Reading a tryptophan-rich site on a TlpA family disulfide reductase

A tryptophan dominates this site. It sits on a helix of the target, next to a second tryptophan, and offers a broad, flat aromatic surface with charged and polar residues around it. The target is a TlpA family protein disulfide reductase from Odoribacteraceae, and the binder is a 79-residue minibinder. Structures and outcomes alike are computed, not measured: each effect comes from comparing how a structure prediction model rates the interfaces.

The target sequence: MKKWLIIFSLLCPVMGVAQMKAGLVPVRDTAELKVGDRVPNFVFRDTANREVSLKQFRGKYVVIDVWASWCYPCKQEFPTLTKLAERYKEKKIVFVSLSCDTEEQRWRNELWWGKMRGNQWWIAGDESSMIAFRVRAIPRLILLDKKGRIVDLKLPKPSDSRFEKMLEDLKGM

The starting binder: SILDELAKVKDKKDKATAKKAANKLFKYAKKYPDSPLIKDLRELYDLINPALGFSDSPEIYKAIREKAKELKKLMEEDQ

In silico complex, binder last:
């Protein structure tokens, strides 16, 4: 019987997934995802420290904005994301703000500074989603379809004119 | 004052000072959210926060020093 080992992420600098190893292979708990894959039931935390997951949004498109409090380019996109979330509030699309901050207080302080509302989620020290999405740099925007499958792993920035056009072209939104 | 300490930060050896100052800046901002200086407080906080998470960047530490000096002058003028 094989042991299931904790993944060491070879390319995610913030995660430091030091792996145990029974063998050299198979060594990963988290498969890297590609376009068309259904996203696993990753568990995140909301501002009330409740467990949340993306599966609650089945039936809607999901835009995931991966950011951190130290990421100035991420924060420059927030006004545009806020306007888009308001514009599409009656459509079958949701916007999820997902912080990969390593310290909870830095995430919460930024929510306060920016008066940030909506689906404000945090990875809470579990980097499995960042590994699976192959997030090596932020900002990173990910689009899921209504069935929780990856449509795009690397959307253009919200401030890029192509971003809203891609949203407008989504079927059944 | 913490602004005087921030005016002297140079590199990663000053991270403890910078972290302490970021915490104090945030607490002050929460206590006085309508301060006319709130944007300047946020700008200084936003310079410090990346420095806490990155390796040495002389450019960021220089920006912290300059903004701390500017904010100190603004606070003195506001009195």
């Amino acid at each position: 019987m094989k042991k299931w080992l904790i993944i060491f992420s070879l390319l995610c600098p913030v995660m430091g997934v030091a792996q145990m190893k029974a063998g050299l292979v198979p060594v990963r708990d988290t498969a890297e995802l590609k376009v068309g894959d259904r996203v696993p039931n990753f568990v995140f935390r909301d501002t009330a420290n409740r467990e949340v997951s993306l599966k609650q949004f089945r039936g809607k498109y999901v835009v995931i904005d991966v950011w951190a409090s130290w990421c100035y380019p991420c924060k420059q996109e927030f006004p545009t994301l806020t306007k888009l979330a308001e514009r599409y509030k009656e459509k079958k699309i949701v916007f999820v703000s997902l912080s990969c901050d390593t310290e909870e207080q830095r995430w919460r302080n930024e929510l306060w500074w920016g008066k940030m509302r909506g689906n404000q989620w945090w990875i809470a020290g579990d980097e499995s989603s960042m590994i699976a999405f192959r997030v090596r740099a932020i900002p990173r925007l990910i689009l899921l379809d209504k069935k929780g499958r990856i449509v795009d792993l690397k959307l253009p920035k919200p401030s890029d004119s192509r971003f809203e056009k891609m949203l407008e072209d989504l079927k059944g939104m | 004052s913490i602004l005087d300490e921030l005016a002297k930060v140079k590199d990663k050896k000053d991270k403890a000072t910078a972290k302490k100052a970021a915490n104090k800046l945030f607490k002050y901002a929460k206590k006085y959210p309508d301060s006319p200086l709130i944007k300047d407080l946020r700008e200084l906080y936003d310079l410090i926060n990346p420095a806490l998470g990155f390796s040495d960047s002389p450019e960021i530490y220089k920006a912290i020093r300059e903004k701390a000096k500017e904010l100190k002058k603004l606070m003195e003028e506001d009195q």

The central tryptophan is the target's W113, and its neighbor is W112. In the starting model, the binder's helix 2 lays F26, A29 and K30 against this pair. Helix 3 adds I38, R42 and Y45 against W113. Around them, R42 forms a salt bridge with the target's E110, D46 pairs with K75, and N49 hydrogen-bonds to S69 and R106. At the edge, P50 and F54 rest on W70. Each variant below is compared with the reference, the best design so far.

1. What is the expected binding outcome of R42Y, Y45F and N49E together? In the reference, R42 pairs with the target's E110 and lies along W113, Y45 hydrogen-bonds to N109 and also touches W113, and N49 bonds to S69 and R106. Probably much diminished binding. The model finds no reliable pose, so there are no new contacts to read. Losing the positive charge opposite E110 may contribute, but the three mutations can't be separated. The reference stays.

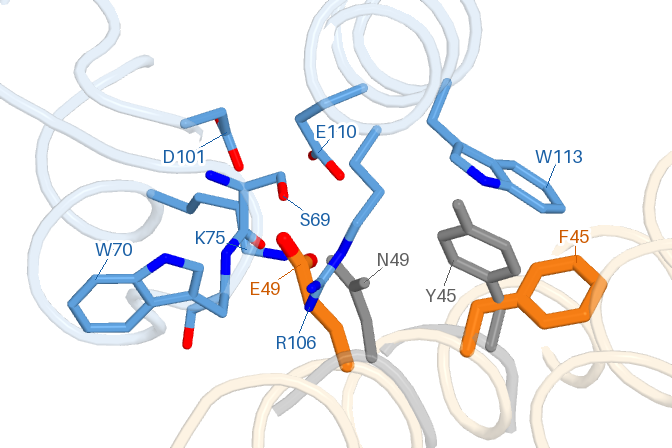
N49E and Y45F laid onto the reference's pose near the target's S69, R106, E110 and W113, with old side chains gray, new ones orange and target residues blue. Only one of the repeated predictions is pictured each time, with dashes for its possible hydrogen bonds; the text goes by what most predictions agree on, which may be fewer bonds.

2. How do Y45H and N49S look for binding? Y45 bonds to the target's N109 and rests on W113, while N49 bonds to S69 and R106. Poor; binding is predicted to deteriorate sharply. H45 still lies on W113 and bonds to it and to E110, but S49 only grazes its neighbors. The pose shifts, I38 loses W113, and R42 loses its salt bridge with E110. Serine's shorter side chain probably can't replace asparagine's bonds. The reference is unchanged.

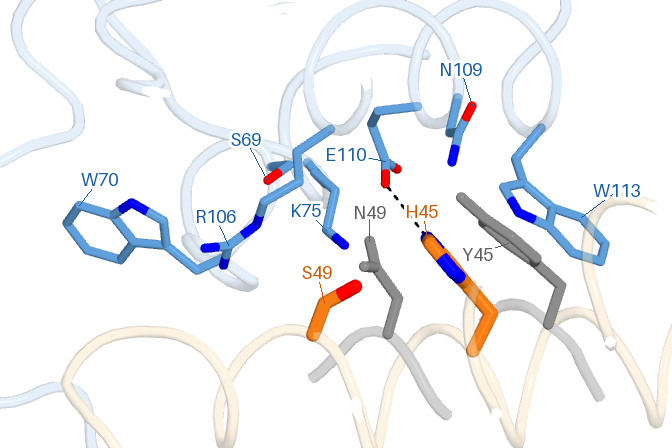
N49S and Y45H near the target's S69, R106, N109, E110 and W113.

3. Do L52D and F54V make the binder–target association less stable? L52 merely brushes the target's R106, and F54 rests on W70. Yes, the association is expected to become less stable. D52 gains a salt bridge with R106, but V54 has no steady contact. The pose also shifts: N49 loses its bonds to S69, I38 leaves W113, and R42 comes near the like-charged K75. The new salt bridge probably doesn't repay those losses. The reference holds.

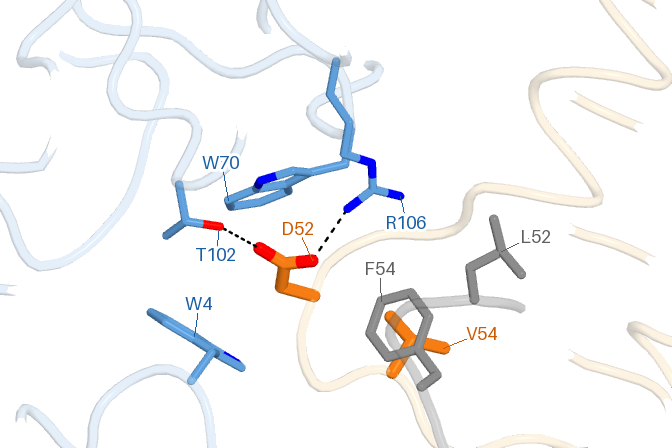
L52D and F54V, with the old binder laid onto the new pose, near the target's W4, W70, T102 and R106.

4. What is the expected binding outcome of R42L with L52W? R42 pairs with the target's E110 and covers part of W113; L52 has only a glancing contact with R106. Probably much diminished binding. No trustworthy pose emerges. Leucine can't form a salt bridge with E110, which is a plausible cost, though the far bulkier W52 may matter too. Neither mutation is kept.

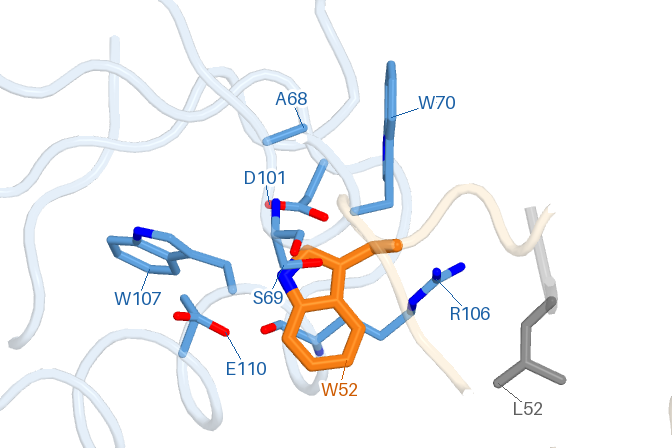
L52W laid onto the reference's pose near the target's S69, W70, R106 and E110.

5. How do F26Y and D46E look for binding? F26 nestles against the target's N109, W112 and W113, while D46 forms a salt bridge with K75 despite sitting near the like-charged E110. Poor; binding is predicted to fall steeply. Again the model settles on no dependable pose. Both changes are modest, since tyrosine stays aromatic and glutamate stays negative, and the contacts don't explain so large a drop. The reference remains.

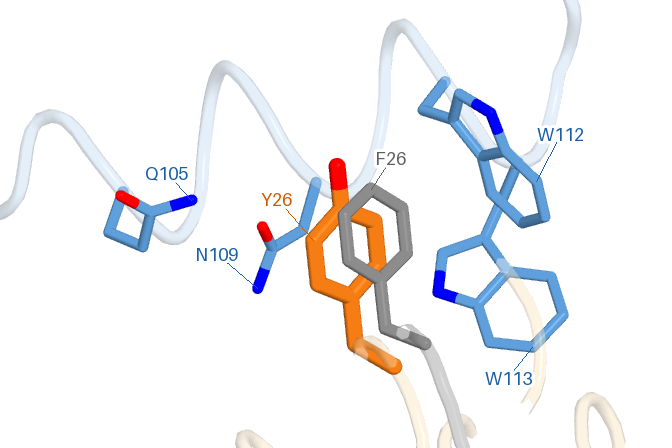
F26Y near the target's Q105, N109, W112 and W113.

6. Do R42Q and L52Y make the association less stable? As before, R42 pairs with the target's E110 and lies on W113, and L52 brushes R106. Yes, the association is expected to become much less stable, with no reliable pose. Glutamine is polar but uncharged, so the salt bridge with E110 is no longer possible. That is a likely factor, although L52Y could share the blame. The reference stays.

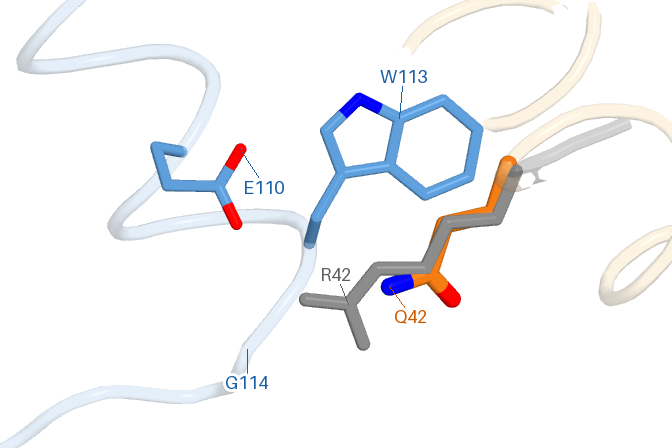
R42Q laid onto the reference's pose near the target's E110, W113 and G114.

7. What is the expected binding outcome of F26T and F54H? F26 covers the target's N109, W112 and W113, and F54 rests on W70. Probably improved binding. T26 keeps N109 and W113, adds a hydrogen bond to W113 and gives up W112, while H54 just skims L11 and C12. In the shifted pose, N23 bonds to N109, and Y45 and N49 bond to E110; in exchange, I38 loses W113, Y45 loses N109 and D46 loses K75. Threonine's small, polar side chain may suit this spot, but the two mutations aren't separated. Both carry forward into a new reference.

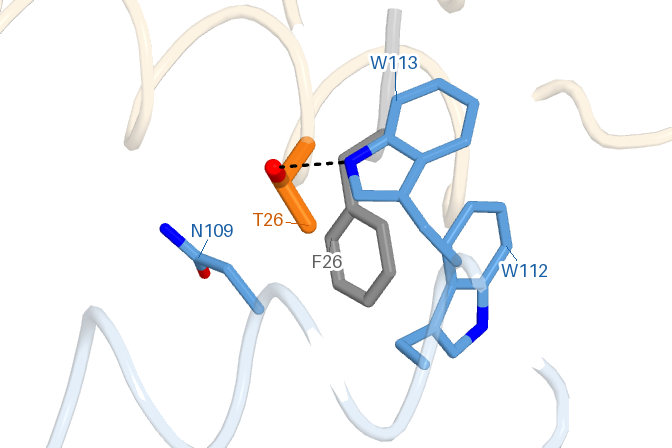
F26T near the target's N109, W112 and W113.

8. How do G53L and H54N look for binding? G53 lightly touches the target's W70 and R106, and H54 skims L11 and C12. Poor; binding is predicted to deteriorate. L53 now rests on W70, but N54 has no steady contact. A gain at W70 alongside a small loss doesn't account for the result, so the contacts leave it largely unexplained. The reference keeps G53 and H54.

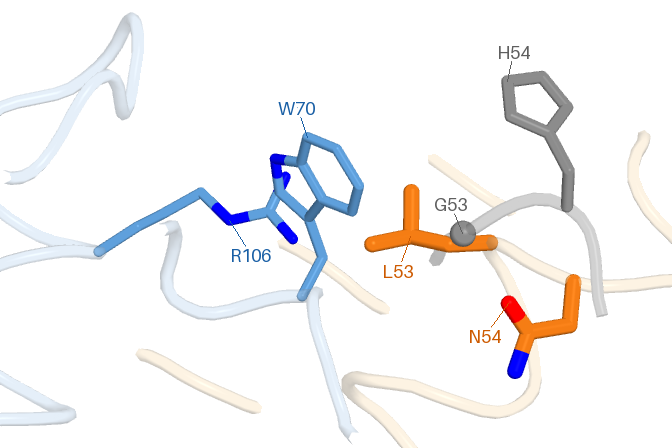
H54N and G53L, with the old binder laid onto the new pose, near the target's W70 and R106.

9. Do L41I, N49D and H54F make the association less stable? L41 grazes the target's W113, N49 bonds to E110, and H54 skims L11 and C12. Yes, less stable by prediction. Yet I41 now lies against W113, F54 against L11, and D49 forms salt bridges with K75 and R106. On contacts alone this looks like a gain, so they don't explain the drop; D49's closeness to the like-charged E110 is one possible cost. None of the three is adopted.

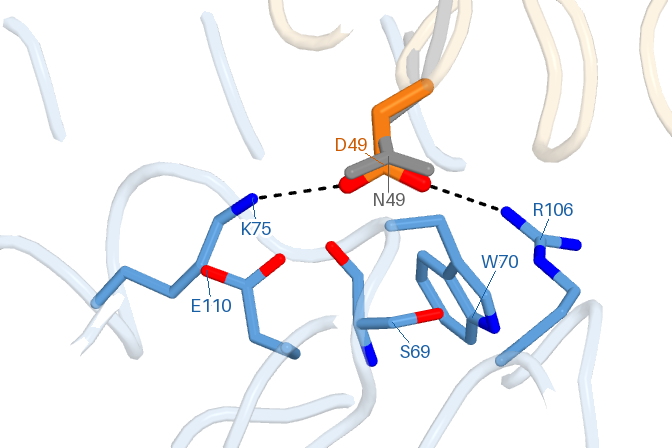
N49D near the target's S69, K75, R106 and E110.

10. What is the expected binding outcome of L37N with H54P? L37 has no steady contact with the target, and H54 only skims L11 and C12. Probably much improved binding. P54 settles against W70, and I38 recovers its contact with W113. N37 still touches nothing steadily. Proline's nonpolar ring likely suits the aromatic W70, though L37N could contribute in ways the contacts don't show. Both mutations join the reference.

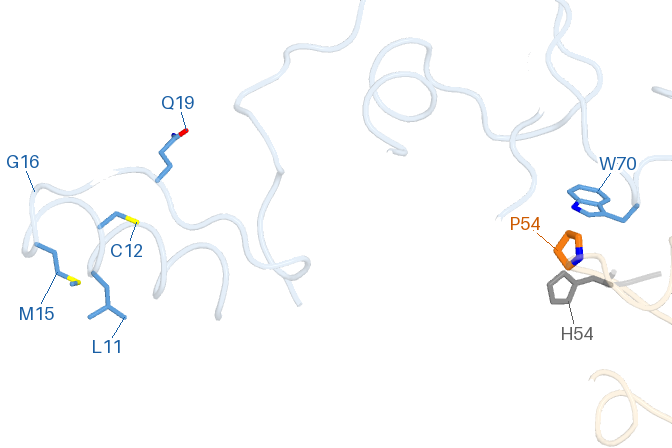
H54P near the target's L11, C12, M15 and W70.

11. How do K19Y and R42K look for binding? K19 forms a salt bridge with the target's E103, and R42 lies on W113 and hydrogen-bonds to its backbone. Unremarkable, with binding predicted to be about the same. Y19 rests on E103 and R106, and K42 stays on W113, while I38 loses its contact there. Lysine keeps the positive charge at position 42, which may be why this change is tolerated. Neither mutation is carried forward.

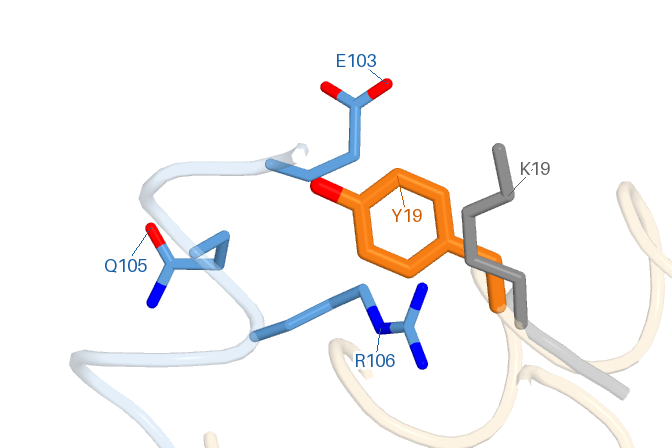
K19Y near the target's E103, Q105 and R106.

12. Do N23T and L25S make the association less stable? N23 hydrogen-bonds to the target's N109, and L25 grazes W113. Yes, much less stable by prediction. T23 only grazes Q105 and N109, S25 still just grazes W113, and I38 loses W113. The missing hydrogen bond to N109 is a likely part of the cost, but L25S came with it. The reference keeps N23 and L25.

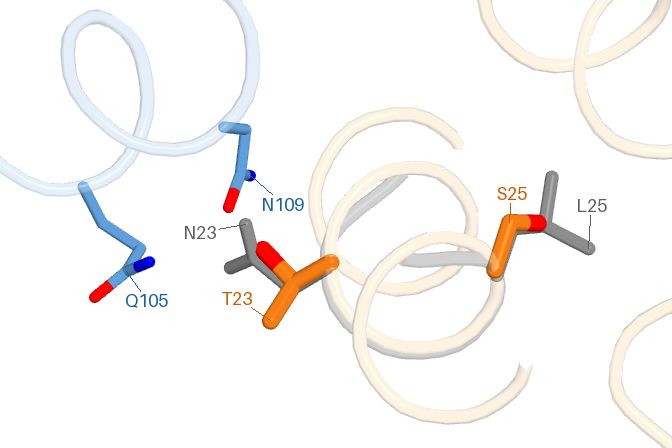
N23T and L25S, with the old binder laid onto the new pose, near the target's Q105 and N109.

13. What is the expected binding outcome of A22S, L41E and L52P? A22 brushes the target's N109, L41 grazes W113, and L52 lies against R106 with a hydrogen bond from its backbone. Probably much diminished binding. E41 and P52 reach W113 and W70, S22 changes little, and salt bridges form from R42 to E110 and from D46 to K75. But the pose shifts and P54 loses W70, one likely cost among several. The reference stands.

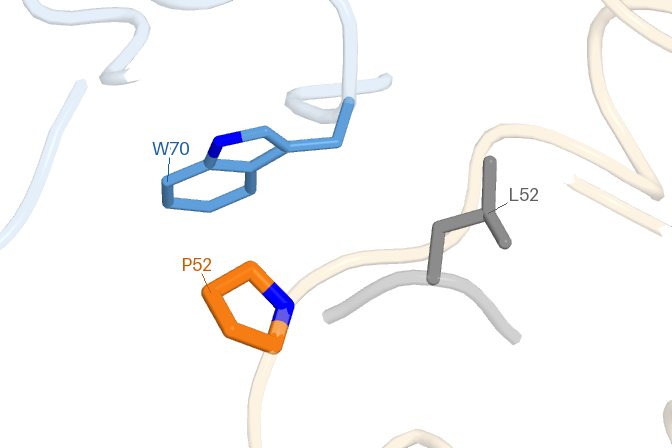
L52P, with the old binder laid onto the new pose, near the target's W70.

14. How do N23D, L41M and P50V look for binding? N23 hydrogen-bonds to the target's N109, while L41 and P50 lightly touch W113 and W70. Promising: binding is predicted to improve. D23 keeps N109 and adds a salt bridge with R106, V50 rests on F8, and M41 still grazes W113. As the pose shifts, R42 pairs with E110 and D46 with K75, while L52 loses R106. Aspartate's negative charge opposite R106 is a likely help, but credit can't be divided. All three enter the reference.

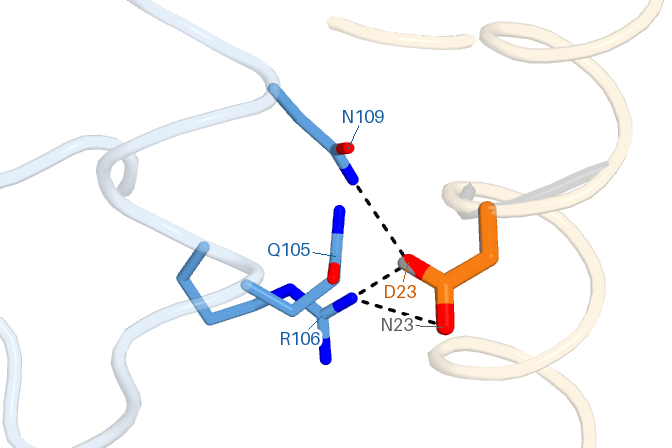
N23D, with the old binder laid onto the new pose, near the target's Q105, R106 and N109.

15. Do R42Y and V50S make the association less stable? R42 pairs with the target's E110, lies on W113 and bonds to its backbone; V50 rests on F8. Yes, much less stable by prediction. Y42 keeps W113 and a hydrogen bond to E110, but S50 only grazes W70 and Y72. K19 no longer rests on E103, nor D46 on Y72. A neutral tyrosine can't replace arginine's salt bridge, a probable cost alongside the loss at F8. The reference is unchanged.

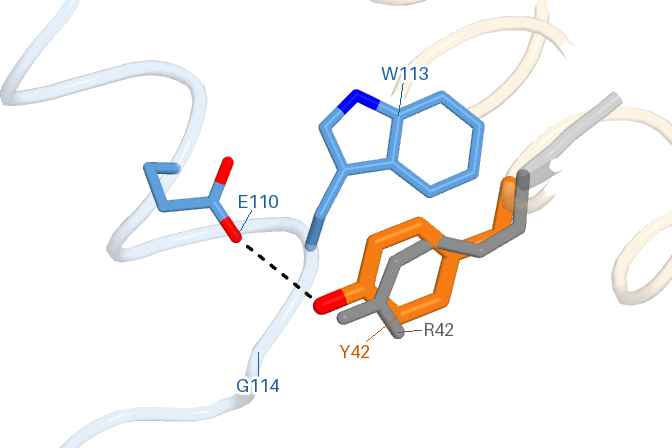
R42Y near the target's E110, W113 and G114.

16. What is the expected binding outcome of K30Q and Y45Q? K30 lies on the target's W112; Y45 touches N109 and W113 and hydrogen-bonds to E110. Probably unchanged binding. Q30 keeps W112, but Q45 keeps only W113, and R42 loses its bond to the W113 backbone. The contacts alone would suggest a loss, so Y45's bonds to E110 may matter less than they appear to. The reference keeps K30 and Y45.

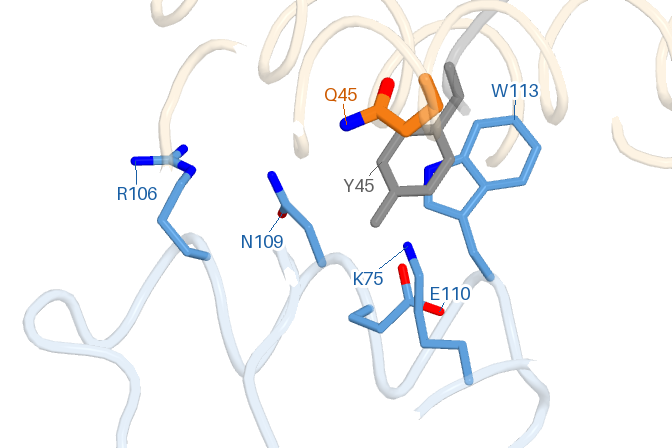
Y45Q near the target's R106, N109, E110 and W113.

17. How do K30Q and N49D look for binding? K30 lies on the target's W112 and N49 against S69. Unremarkable, with binding predicted to hold about level. Q30 keeps W112; D49 keeps S69 and gains a salt bridge with K75, but sits near E110. Attraction to one charge and repulsion from the other may roughly cancel. Neither mutation is adopted.

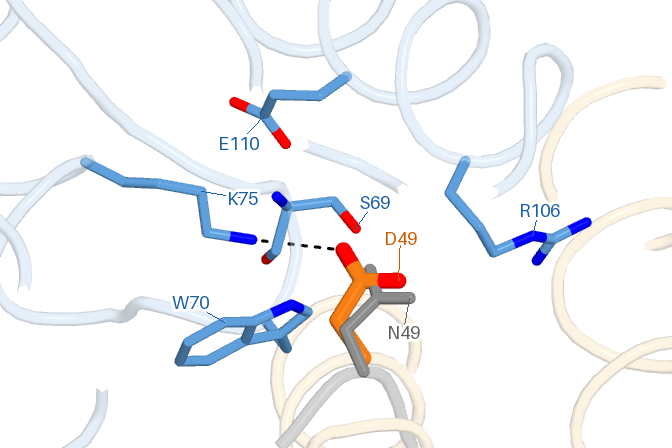
N49D near the target's S69, K75, R106 and E110.

18. Do K30Q and S57P make the association less stable? K30 rests on the target's W112, and S57 has no steady contact. No, stability is predicted to be about the same. Q30 still rests on W112, and P57 touches nothing steadily. With the interface essentially intact, a level result is unsurprising. The reference stays as it is.

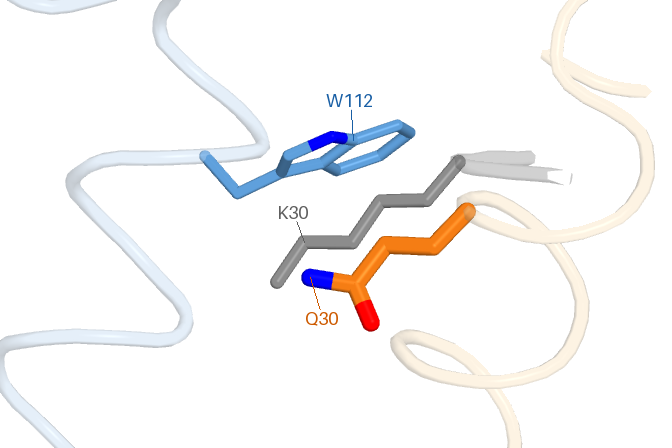
K30Q near the target's W112.

The best design overall is therefore the one reached with N23D, L41M and P50V. It also carries F26T, L37N and F54P, and is predicted to bind far better than the start.

The final binder: SILDELAKVKDKKDKATAKKAADKLTKYAKKYPDSPNIKDMRELYDLINVALGPSDSPEIYKAIREKAKELKKLMEEDQ

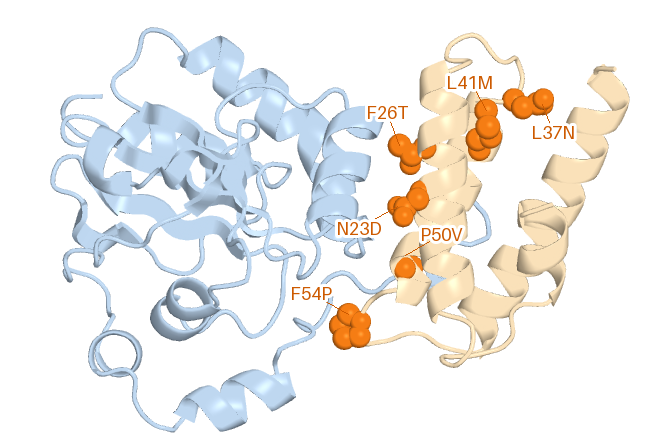
The whole final complex, with the target pale blue, the binder pale orange and the side chains that differ from the start shown as orange spheres.

What does this target want from a binder? The predictions favor a helix pair that covers W113, with A29, I38, R42 and Y45 all resting on it. Position 42 gives the steadiest lesson: it should be positively charged, to face E110. Tyrosine, leucine and glutamine all appear in much weaker variants, while lysine holds level, though each was tested alongside another change.

Nearby, position 26 seems to favor a small side chain with a hydroxyl, as in threonine, over a large aromatic one. Position 23 favors aspartate, which can reach both R106 and N109; threonine does poorly there. At the edge, proline at 54 suits W70, and a small nonpolar residue such as valine at 50 suits F8, where serine appears in a much weaker variant.

Some positions are best left alone. Every replacement of L52 comes with a weaker prediction, whether charged, aromatic or proline. At 49, asparagine is the safe choice: glutamate and serine fare badly, and aspartate gives mixed results. Position 30 is more forgiving, since glutamine matches lysine on W112 each time. Position 45 is harder to call, as phenylalanine and histidine appear in poor variants but glutamine in a level one.

Above all, avoid removing the positive charge opposite E110, and don't assume that an added contact means a better binder. Several variants here gain contacts and are still predicted to be worse. Most mutations were tested in company, so these are leanings rather than rules, and only an experiment can show whether the design binds.